# Reading a designed minibinder against a nickel-responsive regulator

The target is a putative nickel-responsive regulator from Bacteria; the sequence used may be one domain of it. Regulators of this family typically adjust gene expression to nickel levels.

Target sequence: MDEVQRFGISMPKKLLEAFDGLIAQQGYDNRSEAIRDMVRDCLLQRQWELPDGEVVGTLTIVYDHHTRGIEARLVDIQHDYGGQIRCTTHVHLDYDNCIEVMVVQGQGDEVRRLADTIISLRGVKHGQLTCTGVVALIGQQSEHTHHHDHDHTHHD

The binder is an 85-residue minibinder.

Starting design: MILVFKLIFFRNDREYTVTTRVNIPDRDRDRDRDRDRELALFGLLAFFRVFGLDFGNLDLDELIDKLRSDPRFDPVRIYVSIEDR

The starting design approached the target with its second strand and first helix. On the strand, the backbones of binder Thr19, Arg21 and Asn23 hydrogen-bonded with the backbones of target His90, Thr88 and Arg86. The side chain of binder Arg14 reached the backbone of target Leu93, that of Thr20 bonded to target Thr89, and Val18 lay against target Val91. On the helix, binder Leu39, Phe42 and Phe47 covered target Arg86, Thr58, Val103, Thr132, Thr89 and Val91. One awkward spot was binder Arg35, which sat near target Arg86, positive beside positive.

The structures are predicted, and each effect on binding is a computed judgement from how a structure prediction model rated the interface; nothing here was measured. The starting design was the first incumbent.

## Y16F, E38D and A46M

This mutant changed two helix positions, 38 and 46, and one strand position, 16. Predicted binding was reduced, and the incumbent stayed. Binder Tyr16 had lightly touched target Val91, His92 and Leu93; Phe16 held no lasting contact. Met46 gained a contact with target Thr58 where Ala46 had only grazed it and Val101. Residue 38 touched nothing in either form. The lost contact at 16 may have mattered, but the three changes cannot be separated.

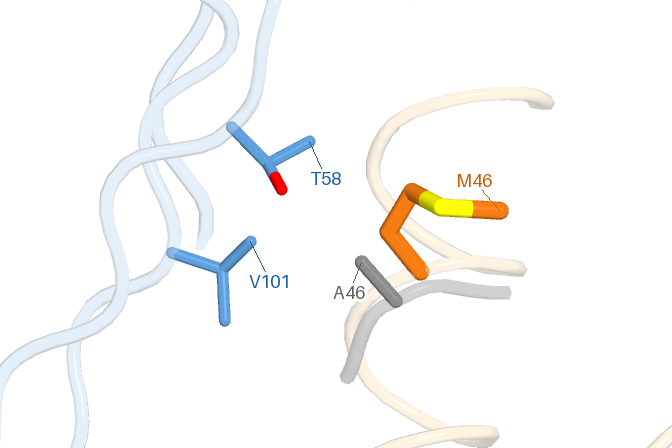
The A46M change, with the old side chain gray, the new one orange and target residues Thr58 and Val101 blue. Dashes in these pictures mark polar contacts in a single prediction; some don't hold up in repeat predictions, and the text doesn't count them.

## T19I

Here the strand residue Thr19 became isoleucine. Predicted binding was unchanged, and the change was not kept. The backbone hydrogen bond between binder residue 19 and target His90 was there before and after. Since that bond belongs to the backbone, swapping the side chain probably left the main contribution of this position intact.

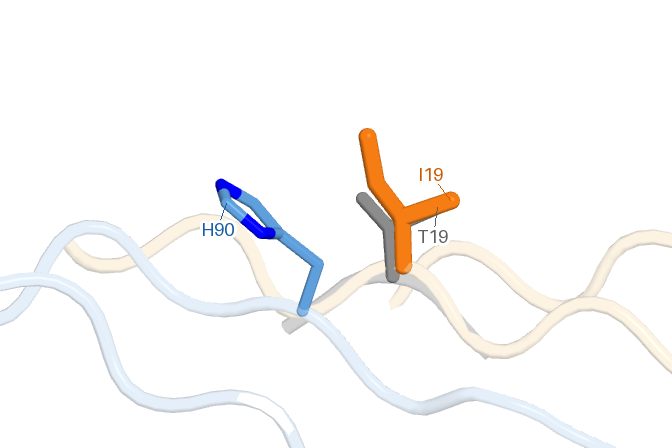
The T19I change beside target residue His90.

## F47Y

This change added a hydroxyl group to the helix residue Phe47. The mutant was predicted to destabilize the complex severely, so the incumbent stood. Phe47 had rested against target Thr89 and Val91; with Tyr47 the model could no longer place the binder reliably. A likely reason is that the added polar group suited this largely greasy surface poorly.

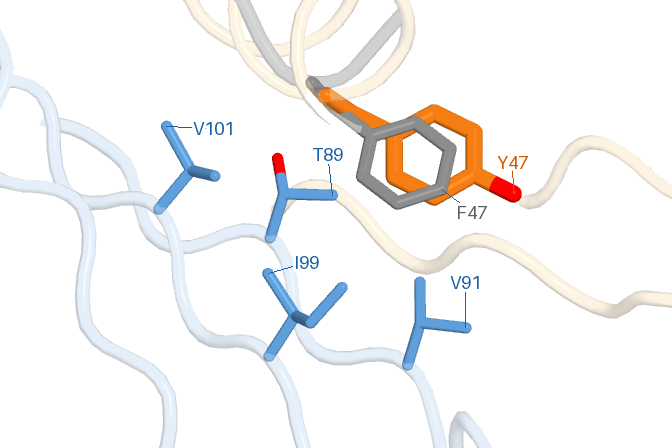
The F47Y change near target residues Thr89, Val91, Ile99 and Val101.

## F42I

Phe42, also on the helix, was replaced by the smaller isoleucine. Predicted binding improved, and the mutant became the incumbent. Phe42 had touched target Thr58, Val103 and Thr132, whereas Ile42 kept only Val103. Elsewhere, binder Phe47 gained a contact with target Ile99. Perhaps the slimmer side chain let the helix settle better, since the count of partners at position 42 itself went down.

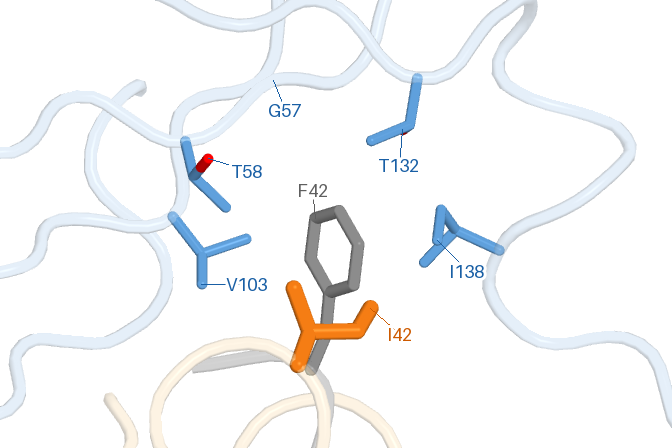
The F42I change near target residues Gly57, Thr58, Val103, Thr132 and Ile138.

## T19I and V50Y

T19I returned, now in the Ile42 background and paired with V50Y on the helix. The pair was predicted to stabilize the complex, and both changes were carried forward. Ile19 kept the backbone bond to target His90. Val50 had only skimmed target Thr60 and Ile99, while Tyr50 lay firmly against Val62 and Ile99. The larger aromatic surface plausibly helped, and T19I alone had been neutral, though that was in the earlier background.

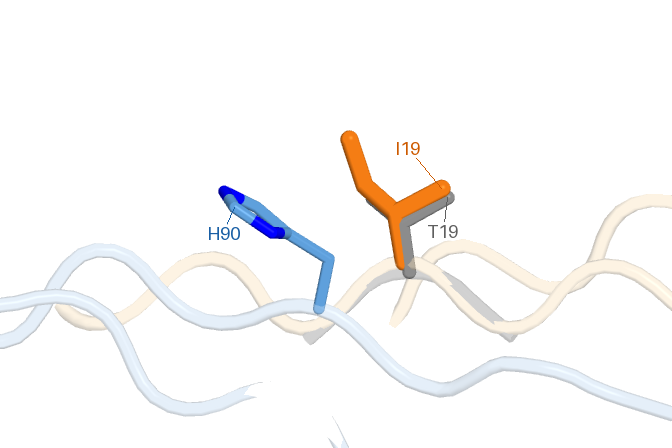
The T19I change beside target residue His90, with the old binder laid onto the new pose.

## G43L and E62D

This mutant put leucine at helix position 43 and shortened the acidic side chain at 62, on the second helix. Predicted binding was greatly reduced, and neither change was kept. Gly43 had sat close to target Thr89, Val101 and Val103 with only light contact; the mutant had no dependable placement. Leucine was probably too bulky for that tight spot. Glu62 had not touched the target, but its change was not tested apart.

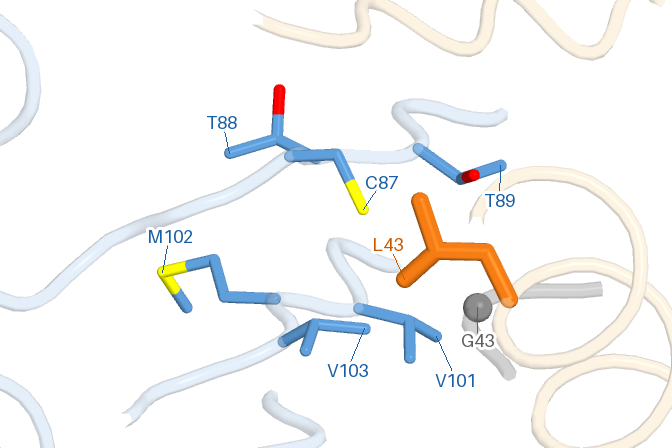
The G43L change near target residues Cys87, Thr88, Thr89, Val101, Met102 and Val103.

## V18A, D59S and L67V

One strand residue, Val18, was trimmed to alanine, alongside changes at 59 and 67. The mutant showed reduced predicted binding and was dropped. Val18 had lain against target Val91; Ala18 only brushed Thr89, His90 and Val91. Positions 59 and 67 made no lasting contact in either form, and binder Glu38 picked up target Ile138. Lost greasy contact at 18 is a possible cause, but the other two changes may have contributed.

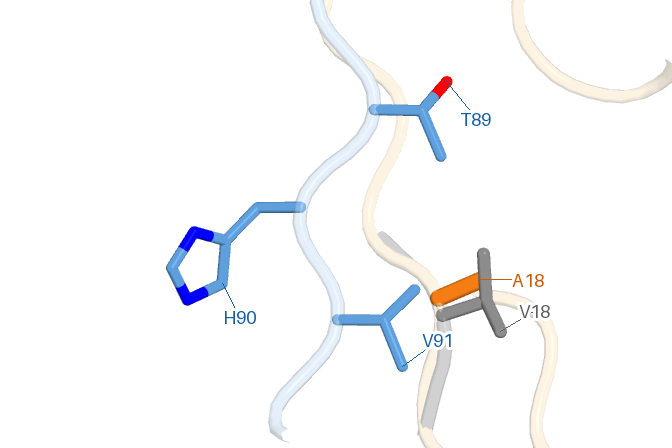
The V18A change near target residues Thr89, His90 and Val91.

## N23P

Asn23, towards the end of the strand's contact with the target, became proline. Predicted binding improved, and Pro23 joined the incumbent. This came despite the loss of the backbone hydrogen bond to target Arg86: Pro23 made only slight contact with Arg86 and Cys87. Binder Arg35 gained a contact with target Gly139. These contacts do not really explain the gain.

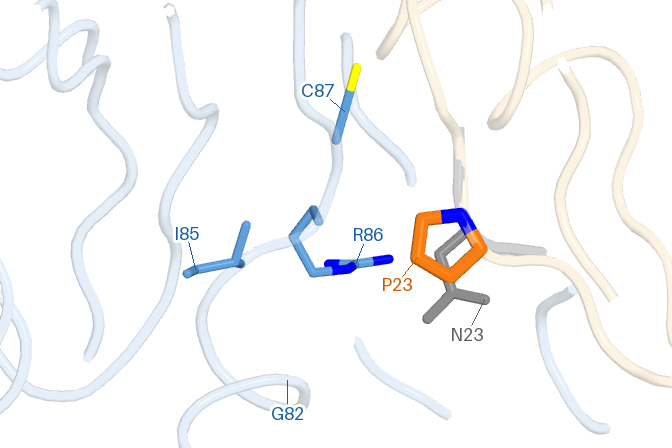
The N23P change near target residues Gly82, Ile85, Arg86 and Cys87.

## G43S and I82D

Position 43 was tried again, this time with small, polar serine, together with I82D on the third strand. Predicted binding was unchanged, and the incumbent stayed. Ser43 formed a hydrogen bond to target Thr89, but binder Ile42 lost its contact with target Ile138. Residue 82 touched nothing before or after. Serine's modest size probably made it easier to accommodate than leucine.

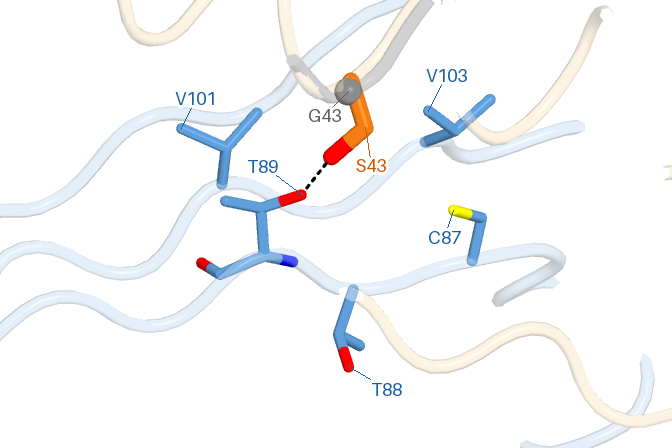
The G43S change near target residues Cys87, Thr88, Thr89, Val101 and Val103.

## L39P and A46K

Both changes fell on the first helix. The mutant was predicted to destabilize the complex badly, and it was discarded. Leu39 had covered target Arg86, Cys87 and Ile138, and Ala46 had touched Thr58; afterwards the model gave no trustworthy placement. Proline usually disrupts a helix, which is a likely cause, although the new lysine was never tested separately.

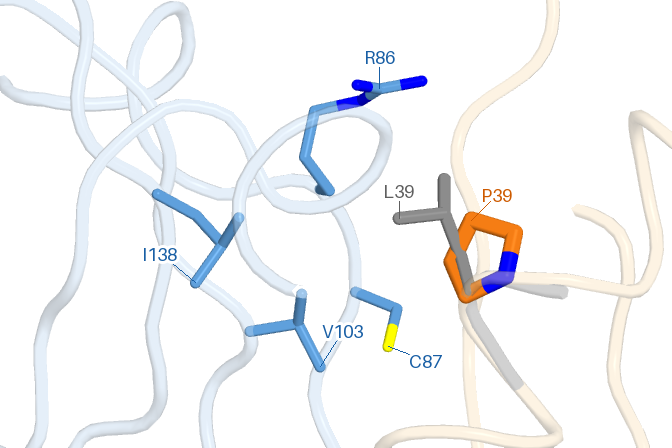
The L39P change near target residues Arg86, Cys87, Val103 and Ile138.

## R21Y, P23Q and D30N

This mutant altered two strand positions and a loop residue, Asp30, that did not touch the target. Predicted binding was reduced, and the incumbent stood. Tyr21 kept the backbone bond to target Thr88. Gln23 regained the backbone bond to target Arg86 and lay against it, yet the result was still worse. Binder Val22 lost target Cys87, and Arg35 lost Gly139. Ala46 exchanged Thr58 for Val101. The contacts do not show which change was to blame.

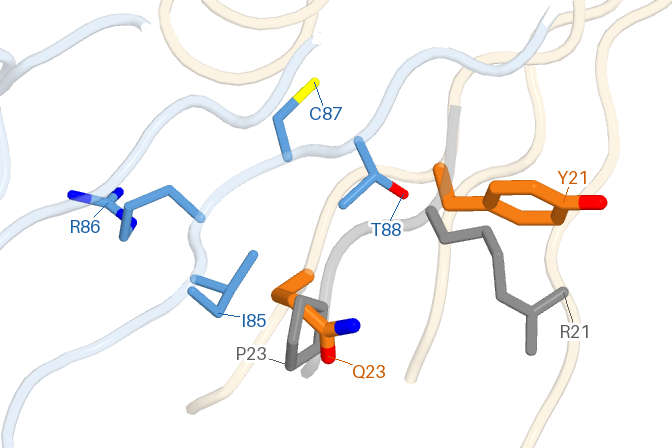
The R21Y and P23Q changes near target residues Ile85, Arg86, Cys87 and Thr88.

## Y16L, V18A and F47V

Three hydrophobic or aromatic residues facing the target were made smaller together. Predicted binding improved, and all three changes were carried forward. Tyr16 had only skimmed target Val91 and Leu93, while Leu16 rested on both. Ala18 again had just light contact with Thr89, His90 and Val91, and Val47 kept Val91 but gave up Ile99. The binder shifted: Leu39 gained target Val103, Ala46 gained Val101 and Phe51 gained Leu93, while Arg35 lost Gly139. Leucine's greasy contact at 16 may have helped, but the trio was not separated here.

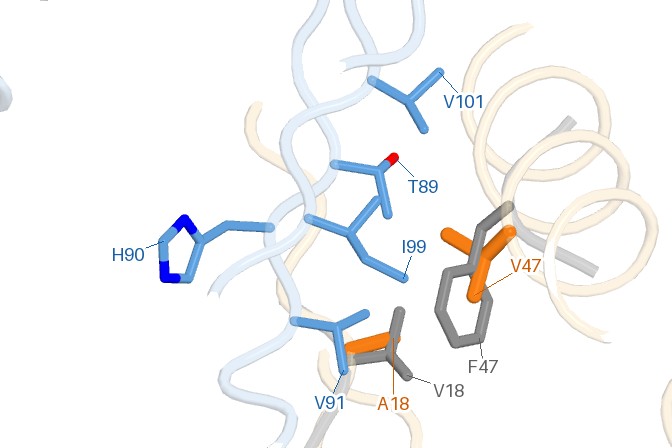
The F47V and V18A changes near target residues Thr89, His90, Val91, Ile99 and Val101, with the old binder laid onto the new pose.

## V47F

This change restored phenylalanine at 47 in the new incumbent. Predicted binding was unchanged, and Val47 stayed. Phe47 touched target Val91, Leu93 and Ile99, against Val91 alone for valine, and Tyr50 gained Thr60. In exchange, Leu39 lost Val103 and Ala46 lost Val101. Those gains and losses may have offset each other. The result also suggests that F47V was not essential to the preceding improvement.

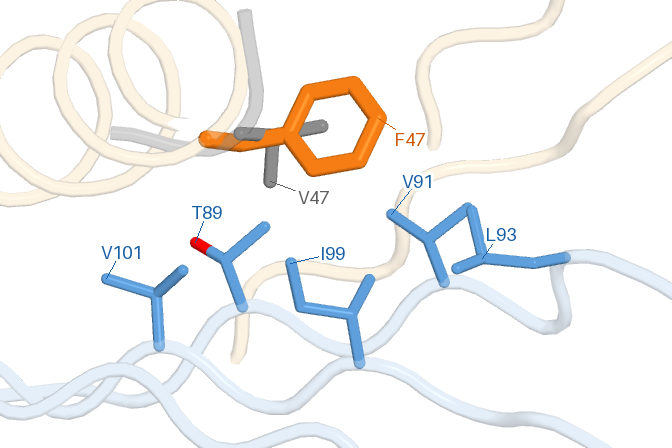
The V47F change near target residues Thr89, Val91, Leu93, Ile99 and Val101.

## R14K and E62R

Arg14 on the strand became lysine, and Glu62 became arginine. Predicted binding was unchanged, so the incumbent was kept. Arg14 had lightly touched target Leu93 and Asp94; the side chain of Lys14 hydrogen-bonded to the backbone of Leu93. Residue 62 stayed clear of the target, and the pose shifted. Both residues at 14 carry a positive charge, which plausibly suits a site beside Asp94.

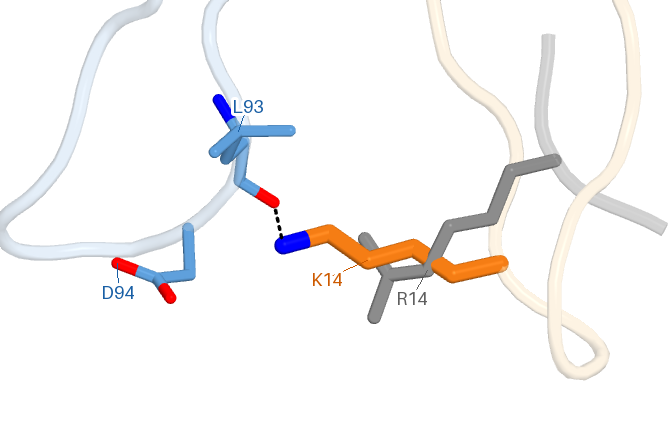
The R14K change near target residues Leu93 and Asp94.

## R14A, L16M and E62N

This mutant removed the charge at 14, put methionine at 16 and made 62 neutral. Predicted binding was greatly reduced, and the incumbent remained. Ala14 lost touch with the target, while Met16 held the same partners as Leu16, target Val91 and Leu93. Residue 62 made no contact in either form, and the pose shifted. Loss of the positive side chain near Asp94 is a reasonable suspect, not an isolated cause.

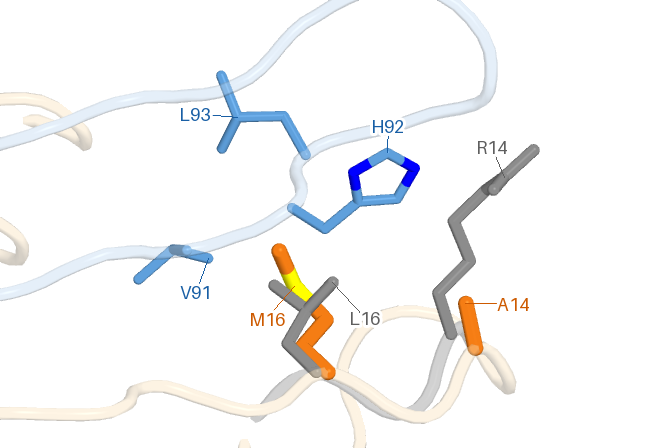
The L16M and R14A changes near target residues Val91, His92 and Leu93, with the old binder laid onto the new pose.

## R21L, G43M and F51V

One strand residue and two helix residues changed together. The mutant was predicted to destabilize the complex strongly and was rejected. Arg21 had paired through its backbone with target Thr88, Gly43 had sat lightly against Thr89, Val101 and Val103, and Phe51 had covered Leu93 and Ile99. No reliable placement survived. Methionine's bulk at 43 is a likely contributor, but the other two changes may share the blame.

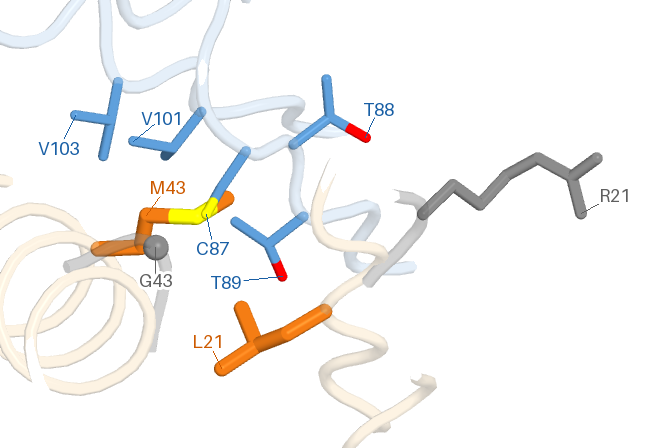
The G43M and R21L changes near target residues Cys87, Thr88, Thr89, Val101 and Val103.

## The finished design

The overall best was the mutant that brought in Y16L, V18A and F47V, on top of F42I, T19I, V50Y and N23P. Its predicted binding was far better than the starting design's, and the model placed its interface with confidence.

Final design: MILVFKLIFFRNDRELTAITRVPIPDRDRDRDRDRDRELALIGLLAVFRYFGLDFGNLDLDELIDKLRSDPRFDPVRIYVSIEDR

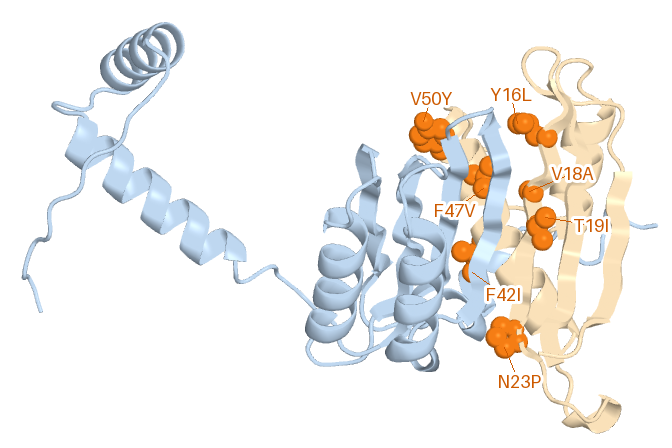
The whole final complex, with the target pale blue, the binder pale orange and the side chains that differ from the start shown as orange spheres.

## What this target wants from a binder

The predictions favor a strand that pairs by backbone with target Thr88 and His90, through binder residues 21 and 19. Isoleucine served at 19 as well as threonine. A bond to target Arg86 appeared dispensable: proline at 23 improved the prediction without it.

Beside that strand, the predictions favor a helix with a fitted, greasy face. Position 42 did better with isoleucine than phenylalanine. Position 47 accepted phenylalanine or valine, but not tyrosine. Tyrosine at 50 probably helped by covering target Val62 and Ile99, and leucine at 16 may do similar work on Val91 and Leu93. Position 43 should stay small: glycine and serine held up, while both mutants with larger residues there fared very badly, though each carried other changes.

A positive side chain at 14 looks worth keeping near target Asp94, with the caveat that its removal was tested only in company. Proline at 39 and lysine at 46 are best avoided, although they were tried only as a pair. Binder Arg35 still sits near target Arg86, a clash of like charges that no mutant addressed. Finally, more contacts did not reliably mean better predicted binding, so fit deserves as much attention as coverage.